Engineer: What surface does this nanobody cover on its target, a bacterial BrnT family toxin?

The target sequence is MPSHPRLDRLVWDDWNRDHLAKHAVLPEEAEEMVAGDPMVRQTSKDRLQVIGPNLTGRILPVVTGRVPNELGAYDVFSARPASRKERDMCRKLKGGSTP

The starting nanobody is QVQLVESGGGLVQAGGSLRLSCAASRRTSSIYYMAWFRQAPGKEREFVAKINLRDGSTTYGDSVKGRFTISRDKGKNTVYLQMDSLKPEDTAVYYCAALLKSDVPRGFRLTRYWGQGTQVTVSS

Predicted complex (target, then binder):
């Protein structure tokens, strides 16, 4: 398993809340997902992709960016309902996992 | 830091009822939701029900809607799951969860705590 930087918190502002709302995603859903031990992949020096189910099972891929000078803080760039490929990936990796 | 203690599990015949309880080890206003999940052998953990402790609103999984009721004890961080019209398919370990909300700079964080689970077995 590749290591990734620690993700301690998501950063919210009016722009990213409005952006997520266009995809019918609430900040609470993203936070539920992050609290649930999601898959985290570093996709570039400053980017993490975070994906997993929210509390009710909705799979949410969230793209984040590192906040300079704030260890563990990540801006939310996008979140949307998972694609079929992303749902399949999560099912394969999470389907046999402990609670 | 919160510990959750479930109780009320057991063996019951199909069509019967059970009531599960989950008590948080300390009272705190930071508990945002309390919820029930279940996991049958060889299956994924499944959402059962949640209750928002601030406004009392509830959400149920499709497989239990109409048969299960989540509720809370006023003034306490204790929640109940009333399970009626039980079916063999409801057999599982039932887990209580609490989601605590913390304020952080420019946002909030949810932290999930789990109980150890209580076994429910529904015989035909």
């Amino acid at each position: 398993m590749p290591s990734h930087p620690r993700l301690d918190r998501l950063v919210w502002d009016d722009w990213n809340r409005d952006h997520l709302a266009k995809h019918a995603v609430l900040p609470e859903e993203a936070e539920e997902m992050v609290a649930g031990d999601p898959m985290v992949r570093q996709t570039s020096k400053d980017r993490l992709q975070v994906i997993g189910p929210n509390l009710t099972g909705r799979i949410l891929p969230v793209v984040t960016g590192r906040v300079p000078n704030e260890l563990g803080a990540y801006d939310v760039f996008s979140a949307r309902p998972a694609s079929r490929k992303e749902r399949d990936m999560c099912r394969k990796l999470k389907g046999g996992s402990t609670p | 830091q919160v510990q959750l203690v479930e109780s009320g599990g057991g063996l019951v015949q199909a069509g019967g009822s059970l009531r599960l309880s989950c008590a948080a080890s300390r009272r705190t206003s930071s508990i945002y939701y309390m919820a029930w999940f279940r996991q049958a052998p060889g299956k994924e953990r499944e959402f059962v029900a949640k209750i928002n402790l601030r406004d009392g609103s509830t959400t149920y999984g499709d497989s239990v809607k109409g048969r299960f009721t989540i509720s809370r004890d006023k003034g306490k961080n204790t929640v109940y799951l009333q399970m009626d019209s039980l079916k063999p398919e409801d057999t599982a370990v039932y887990y209580c969860a609490a989601l605590l909300k913390s304020d952080v700079p420019r946002g909030f964080r949810l932290t999930r705590y789990w109980g150890q689970g209580t076994q429910v077995t529904v015989s035909s």

Analyst: It covers an acidic helix bearing the target's Glu28, Glu31 and Glu32, a strand from Arg9 to Val11, and loops that include Leu55 and Glu70. The binder's CDR3 loop makes much of the contact, with help from the framework. All structures and outcomes here come from computation rather than experiment.

Engineer: Call the best design so far the parent. Its Phe108 rests against the target's Pro27, Glu28 and Glu31, while its Arg112 touches target Ala35 and hydrogen-bonds to the backbone of Glu32. Is predicted binding worse or better with F108Y and R112M?

Analyst: Worse. The mutant cannot be placed reliably on the target, so its contacts are unknown, and neither change can be blamed alone.

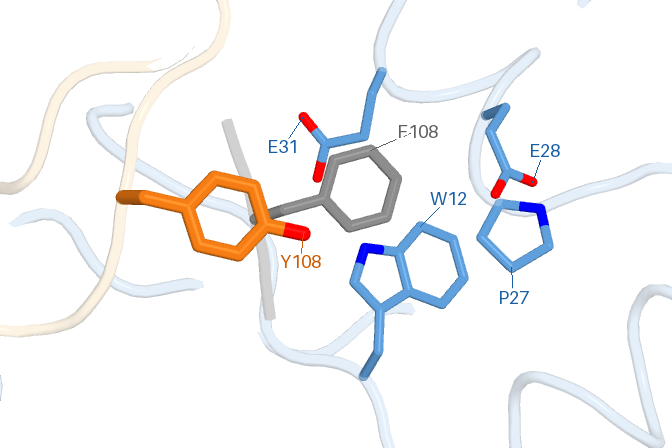
F108Y laid onto the parent's pose near target Pro27, Glu28 and Glu31, with the old side chain gray, the new one orange and target residues blue. These views use one predicted model apiece and draw its polar contacts as dashes; the description keeps to bonds found in a majority of the models.

Engineer: Is F108L alone, at that same helix contact, an upgrade?

Analyst: No, a large predicted downgrade, with no dependable binding position. Leucine is still hydrophobic, so the helix probably needs the broad, flat face of the ring.

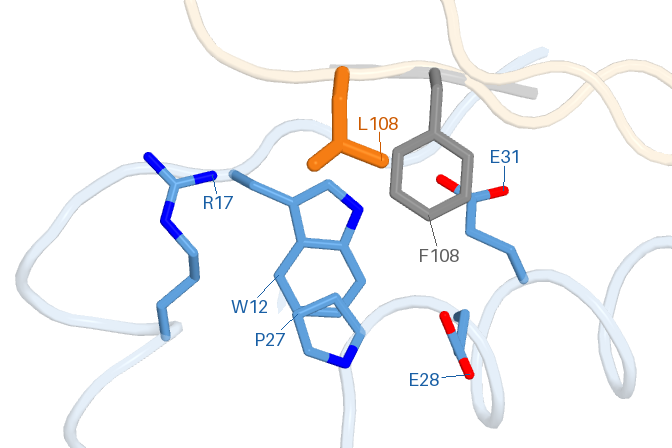
F108L beside target Trp12, Pro27, Glu28 and Glu31.

Engineer: The binder's Pro105 lies against target Arg9. Does P105Y, together with R112E at the helix, weaken the hold?

Analyst: Yes, the predicted hold is greatly reduced, and the arrangement becomes uncertain. Glutamate may be repelled by the acidic helix, and losing proline may loosen the loop.

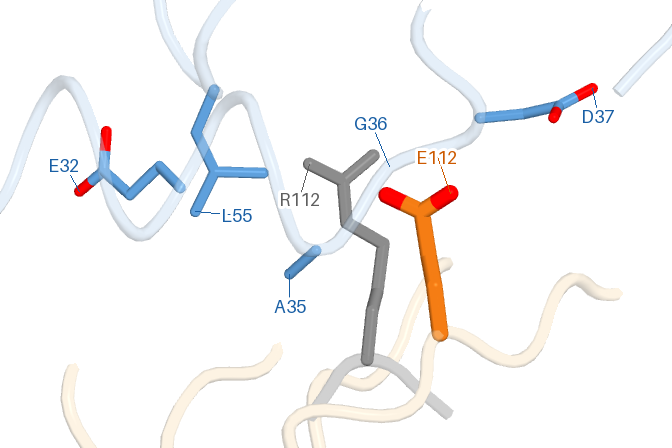
R112E near target Glu32, Ala35 and Asp37.

Engineer: The binder's Arg106 forms a salt bridge with target Glu70, touches Val11 and pairs backbones with Trp12, though it sits near the like charge of Arg9. Binder Arg109 only grazes target Asp8 and Glu31. Is binding worse or better with R106M and R109Y?

Analyst: Far worse, by prediction. No trustworthy complex emerges. Methionine cannot form the salt bridge, which is a plausible cause, although the tyrosine could also contribute.

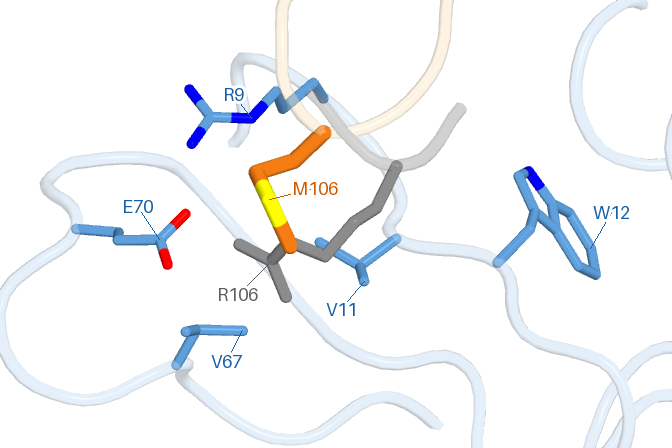
R106M laid onto the parent's pose near target Arg9, Val11, Trp12 and Glu70.

Engineer: The binder's Leu110 leans on target Glu31 and Glu32. Is L110V an upgrade when paired with R106Y at the salt bridge?

Analyst: No, a steep computed downgrade that leaves the contacts unresolved. Tyrosine lacks the positive charge and valine has less reach toward the helix, and either might matter.

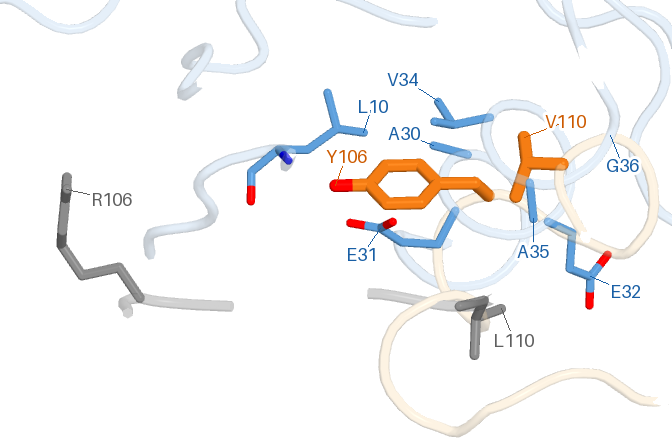
R106Y and L110V laid onto the parent's pose, with target Leu10, Glu31, Glu32 and Ala35.

Engineer: Does R112I, replacing the arginine that bonds to the backbone of target Glu32, reduce the hold?

Analyst: No, the predicted hold becomes firmer, and this mutant is now the parent. Ile112 gives up that bond but still touches target Ala35, and binder Arg109 gains a hydrogen bond to the backbone of target Asp8. A compact nonpolar side chain probably suits alanine's methyl group.

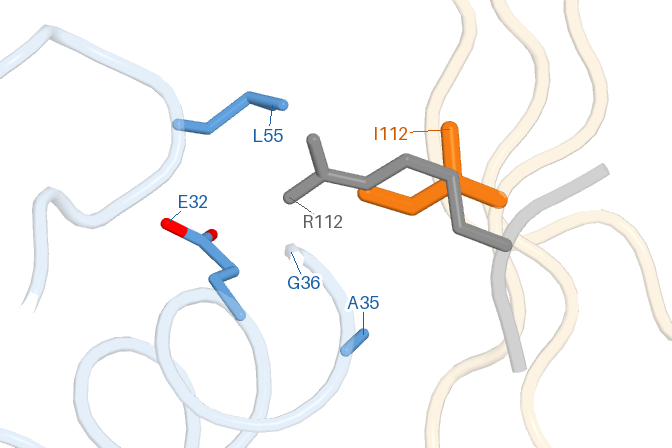
R112I beside target Glu32, Ala35 and Gly36.

Engineer: The binder's Val104 touches target Arg9. Is binding worse or better with V104T plus R106G, which removes the side chain that reaches target Glu70?

Analyst: Predicted binding is much worse, with no settled placement. Glycine may cost both charge pairing and loop stiffness, but this pair cannot separate its effect from threonine's.

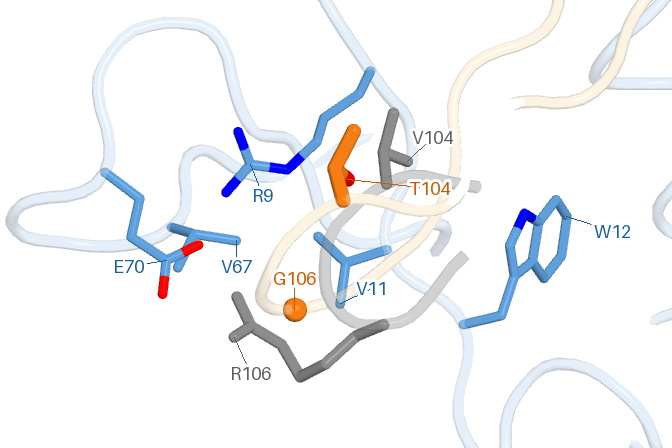
R106G and V104T near target Arg9, Val11, Trp12 and Glu70.

Engineer: In CDR1, binder Tyr32 touches and hydrogen-bonds to target Glu28. Is Y32F an upgrade alongside L110F, which replaces the leucine on target Glu31 and Glu32?

Analyst: Yes, a predicted upgrade, and both changes carry forward. Phe32 has no lasting contact, but Phe110 spans target Glu28, Glu31 and Glu32, and binder Tyr33 now meets target Leu55. The larger ring likely covers more of the glutamates' hydrocarbon stems, which offer nonpolar surface beneath their charged tips.

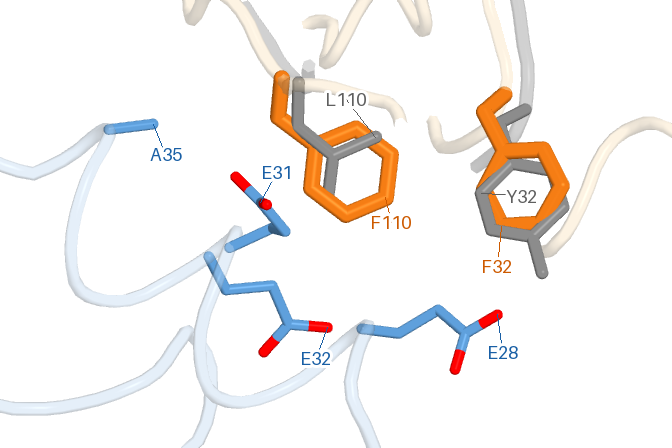
L110F and Y32F with target Glu28, Glu31, Glu32 and Ala35.

Engineer: Does taking that ring off the glutamates with F110L reduce the hold?

Analyst: Yes, the modelled hold falls sharply. Leu110 reaches only target Glu31 and Glu32, and binder Tyr33 leaves target Leu55. This single reversal points to Phe110 as the source of the gain.

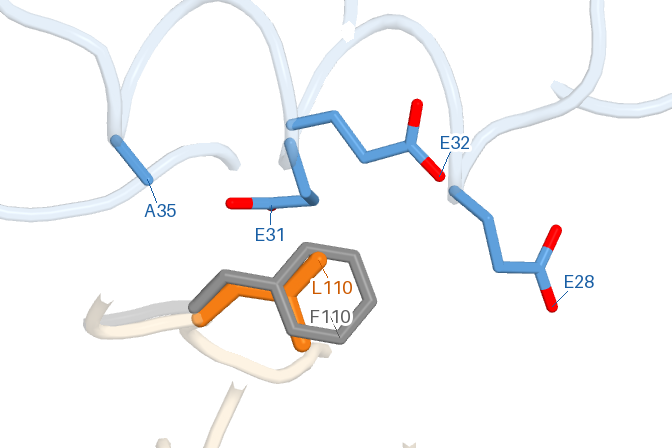
F110L against target Glu28, Glu31 and Glu32.

Engineer: And is binding worse or better with the other reversal, F32Y, where the phenylalanine has no regular partner?

Analyst: Neither; it is predicted to be about unchanged, so the parent keeps Phe32. The restored tyrosine only brushes target Glu28, suggesting that its hydroxyl adds little here.

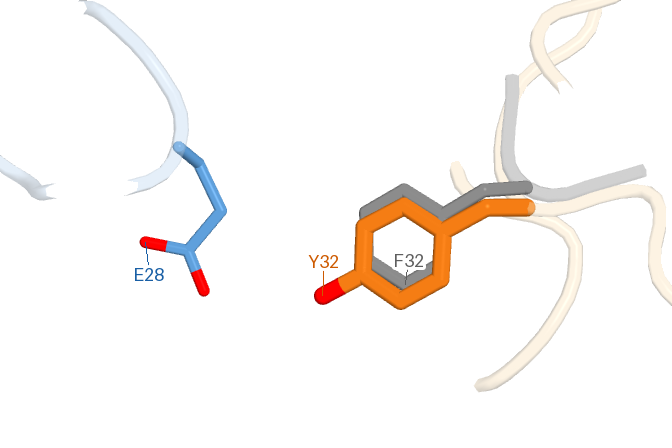
F32Y near target Glu28.

Engineer: Is V104T by itself, at the contact with target Arg9, an upgrade?

Analyst: No, a severe predicted downgrade, and the binder has no clear position. Threonine is close to valine in shape but swaps a methyl for a hydroxyl, so this spot seems to need a nonpolar group, perhaps against the arginine's stem.

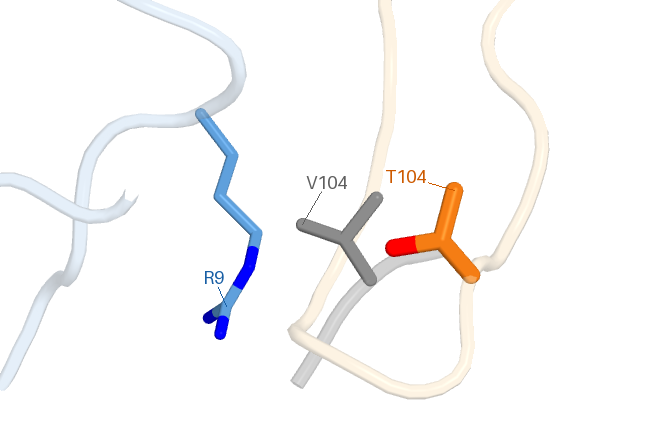
V104T laid onto the parent's pose beside target Arg9.

Engineer: The binder's Phe108 and Phe110 together cover target Pro27, Glu28, Glu31 and Glu32. Do F108Y and F110L reduce the hold?

Analyst: Yes, the computed hold is much weaker. Tyr108 keeps only target Glu31, and Leu110 loses target Glu28, although binder Phe32 now touches that glutamate and binder Tyr33 hydrogen-bonds to it. F110L is already very costly alone, so the tyrosine's share is unclear.

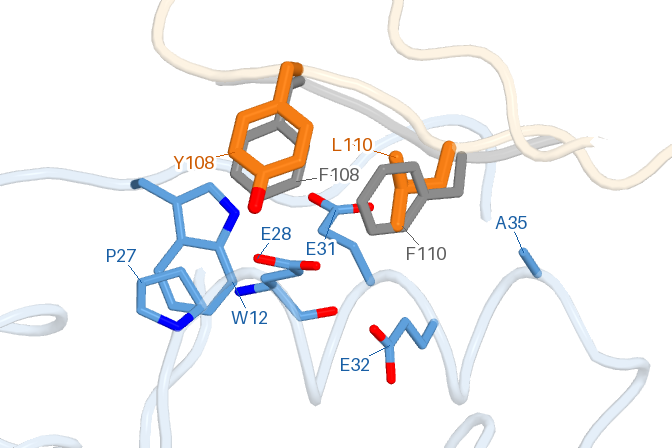
F110L and F108Y along target Pro27, Glu28, Glu31 and Glu32.

Engineer: Binder Leu99 sits against target Leu55, while binder Phe32 has no stable contact. Is binding worse or better with F32Y and L99I?

Analyst: Better, by prediction, and this becomes the parent. Ile99 still meets target Leu55, and Tyr32 just skims target Glu28. Since F32Y alone is about neutral, L99I is the likely contributor. Its different branching may fit more snugly, though the contacts do not explain the gain.

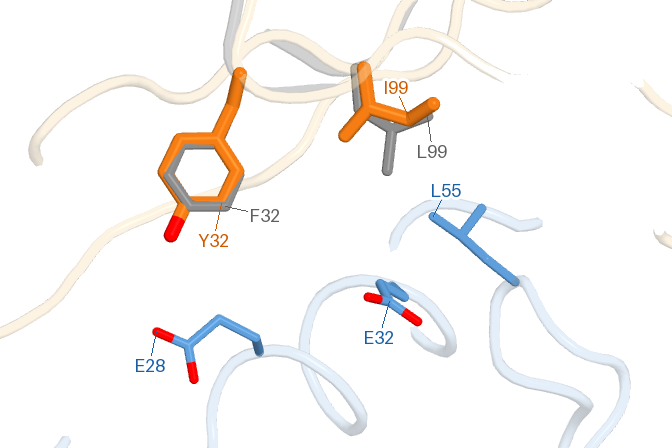
L99I and F32Y with target Glu28, Glu32 and Leu55.

Engineer: Binder Lys101 makes no consistent contact with the target. Is K101R an upgrade together with F108Y, at the ring on target Pro27, Glu28 and Glu31?

Analyst: No, a predicted downgrade. Arg101 finds no partner either. Tyr108 touches target Glu31 and hydrogen-bonds to the Glu28 backbone, while binder Tyr33 bonds to target Glu28 and Glu32. The new hydrogen bonds may not repay the packing lost at target Pro27 and Glu28.

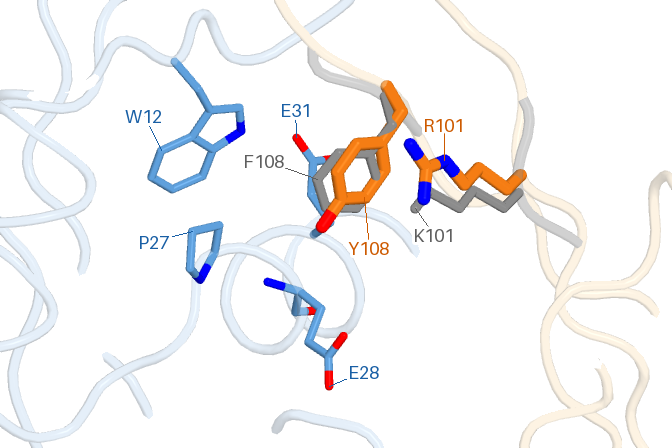
F108Y and K101R with target Trp12, Pro27, Glu28 and Glu31.

Engineer: Does R106G alone, removing the side chain on target Val11 and Glu70, reduce the hold?

Analyst: Yes, the expected hold drops greatly. Only the backbone hydrogen bond with target Trp12 survives at this position. The salt bridge and packing apparently outweigh any repulsion from target Arg9, and glycine's flexibility may add to the loss.

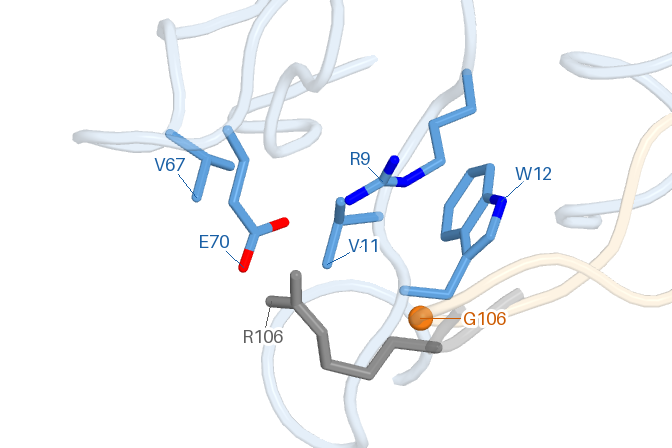
R106G near target Arg9, Val11, Trp12 and Glu70.

Engineer: Is binding worse or better with I99Y, at the contact with target Leu55?

Analyst: Neither; the prediction is about the same, and Ile99 stays. Tyr99 touches target Glu32 as well as Leu55. Binder Tyr33 also meets and hydrogen-bonds to target Glu32, and binder Lys50 reaches target Leu55. The cost of fitting a bulkier, more polar group may cancel these additions.

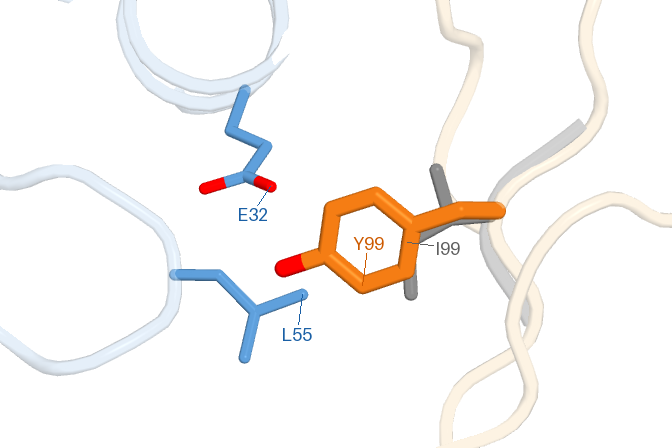
I99Y beside target Glu32 and Leu55.

Engineer: Binder Tyr33 also rests on target Leu55. Is Y33I an upgrade when combined with F108Y at the helix?

Analyst: No, a large predicted downgrade, and the binder shifts. Ile33 lies on target Glu28 and Glu32, while Tyr108 merely grazes target Arg9 and Leu10. Binder Lys50 gains a salt bridge to target Glu28, and Ile99 reaches target Glu32. However, binder Pro105 leaves target Arg9, and binder Arg106 loses its backbone bond to target Trp12. Disturbing the grip along the strand probably costs more than the new contacts return.

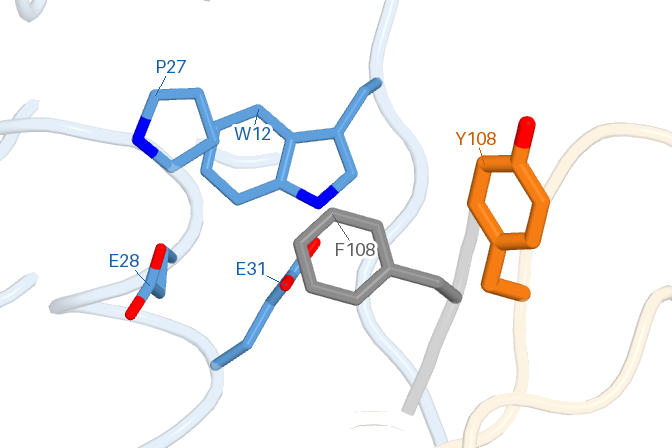
F108Y with target Trp12, Pro27, Glu28 and Glu31.

Engineer: Do R106G and F108Y together, at the salt bridge and the helix contact, reduce the hold?

Analyst: Yes, the predicted hold is far weaker, with no credible arrangement to inspect. Losing the arginine could be enough, given its effect alone.

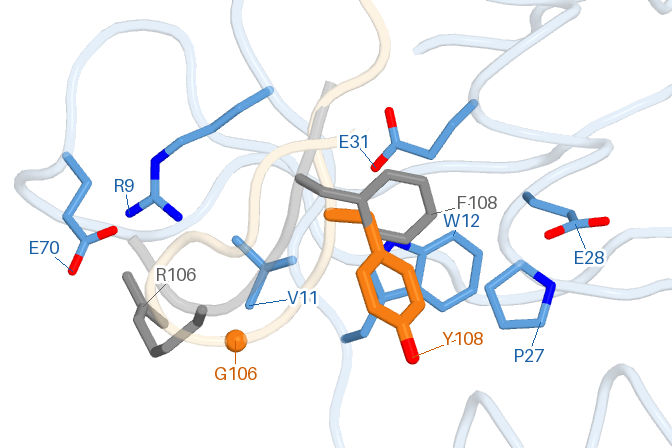
R106G and F108Y near target Val11, Trp12, Pro27, Glu31 and Glu70.

Engineer: Binder Phe110 lies across target Glu28, Glu31 and Glu32. Is binding worse or better with the positive charge of F110K?

Analyst: Far worse, by prediction, and the complex is too uncertain to show any salt bridge. As with leucine here, the likely problem is losing the broad ring, which an opposite charge does not appear to replace.

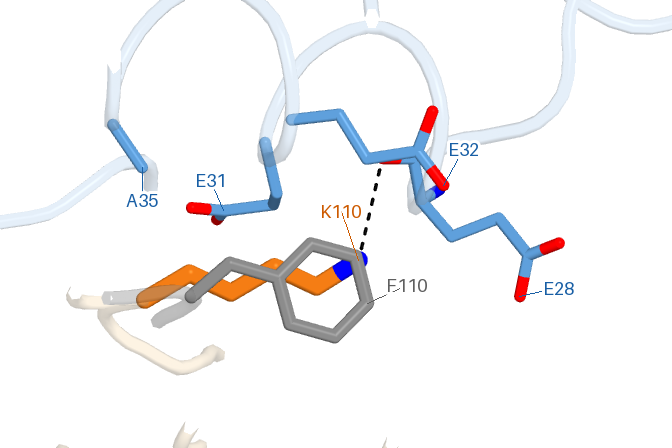
F110K beside target Glu28, Glu31, Glu32 and Ala35.

Engineer: Which design comes out best overall?

Analyst: The one carrying L99I, L110F and R112I, with Tyr32 restored. It is predicted to bind far better than the start, and its interface is modelled with confidence.

Its sequence is QVQLVESGGGLVQAGGSLRLSCAASRRTSSIYYMAWFRQAPGKEREFVAKINLRDGSTTYGDSVKGRFTISRDKGKNTVYLQMDSLKPEDTAVYYCAAILKSDVPRGFRFTIYWGQGTQVTVSS

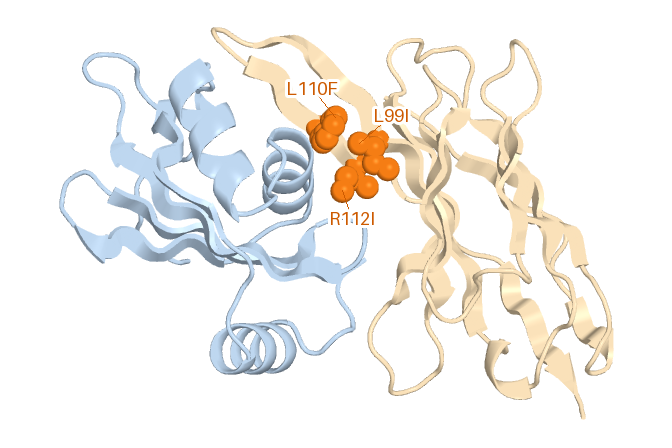
The whole final complex, with the target pale blue, the binder pale orange and the side chains changed by L99I, L110F and R112I as orange spheres.

Engineer: So what does this target want from a binder?

Analyst: The predictions favor nonpolar cover over the acidic helix: binder Phe108 and Phe110 across the proline and glutamates, and Ile112 on target Ala35. Along the strand, they favor binder Val104 against target Arg9, with Pro105 beside it, and binder Arg106 linking target Val11, Trp12 and Glu70.

At target Leu55 they favor binder Ile99, with tyrosine about as good, alongside binder Tyr33, Phe37 and Phe47. Salt bridges from binder Lys50 to target Glu32 and from binder Glu44 to target Arg91 also appear, though no mutant tests them.

The predictions argue against leucine at binder position 108 or 110, lysine at 110, threonine at 104 and giving up Arg106. Every mutant with Tyr108 also fares worse, though always with another change present. Overall, they favor keeping the arginine's salt bridge and improving the nonpolar fit over simply adding hydrogen bonds or charge.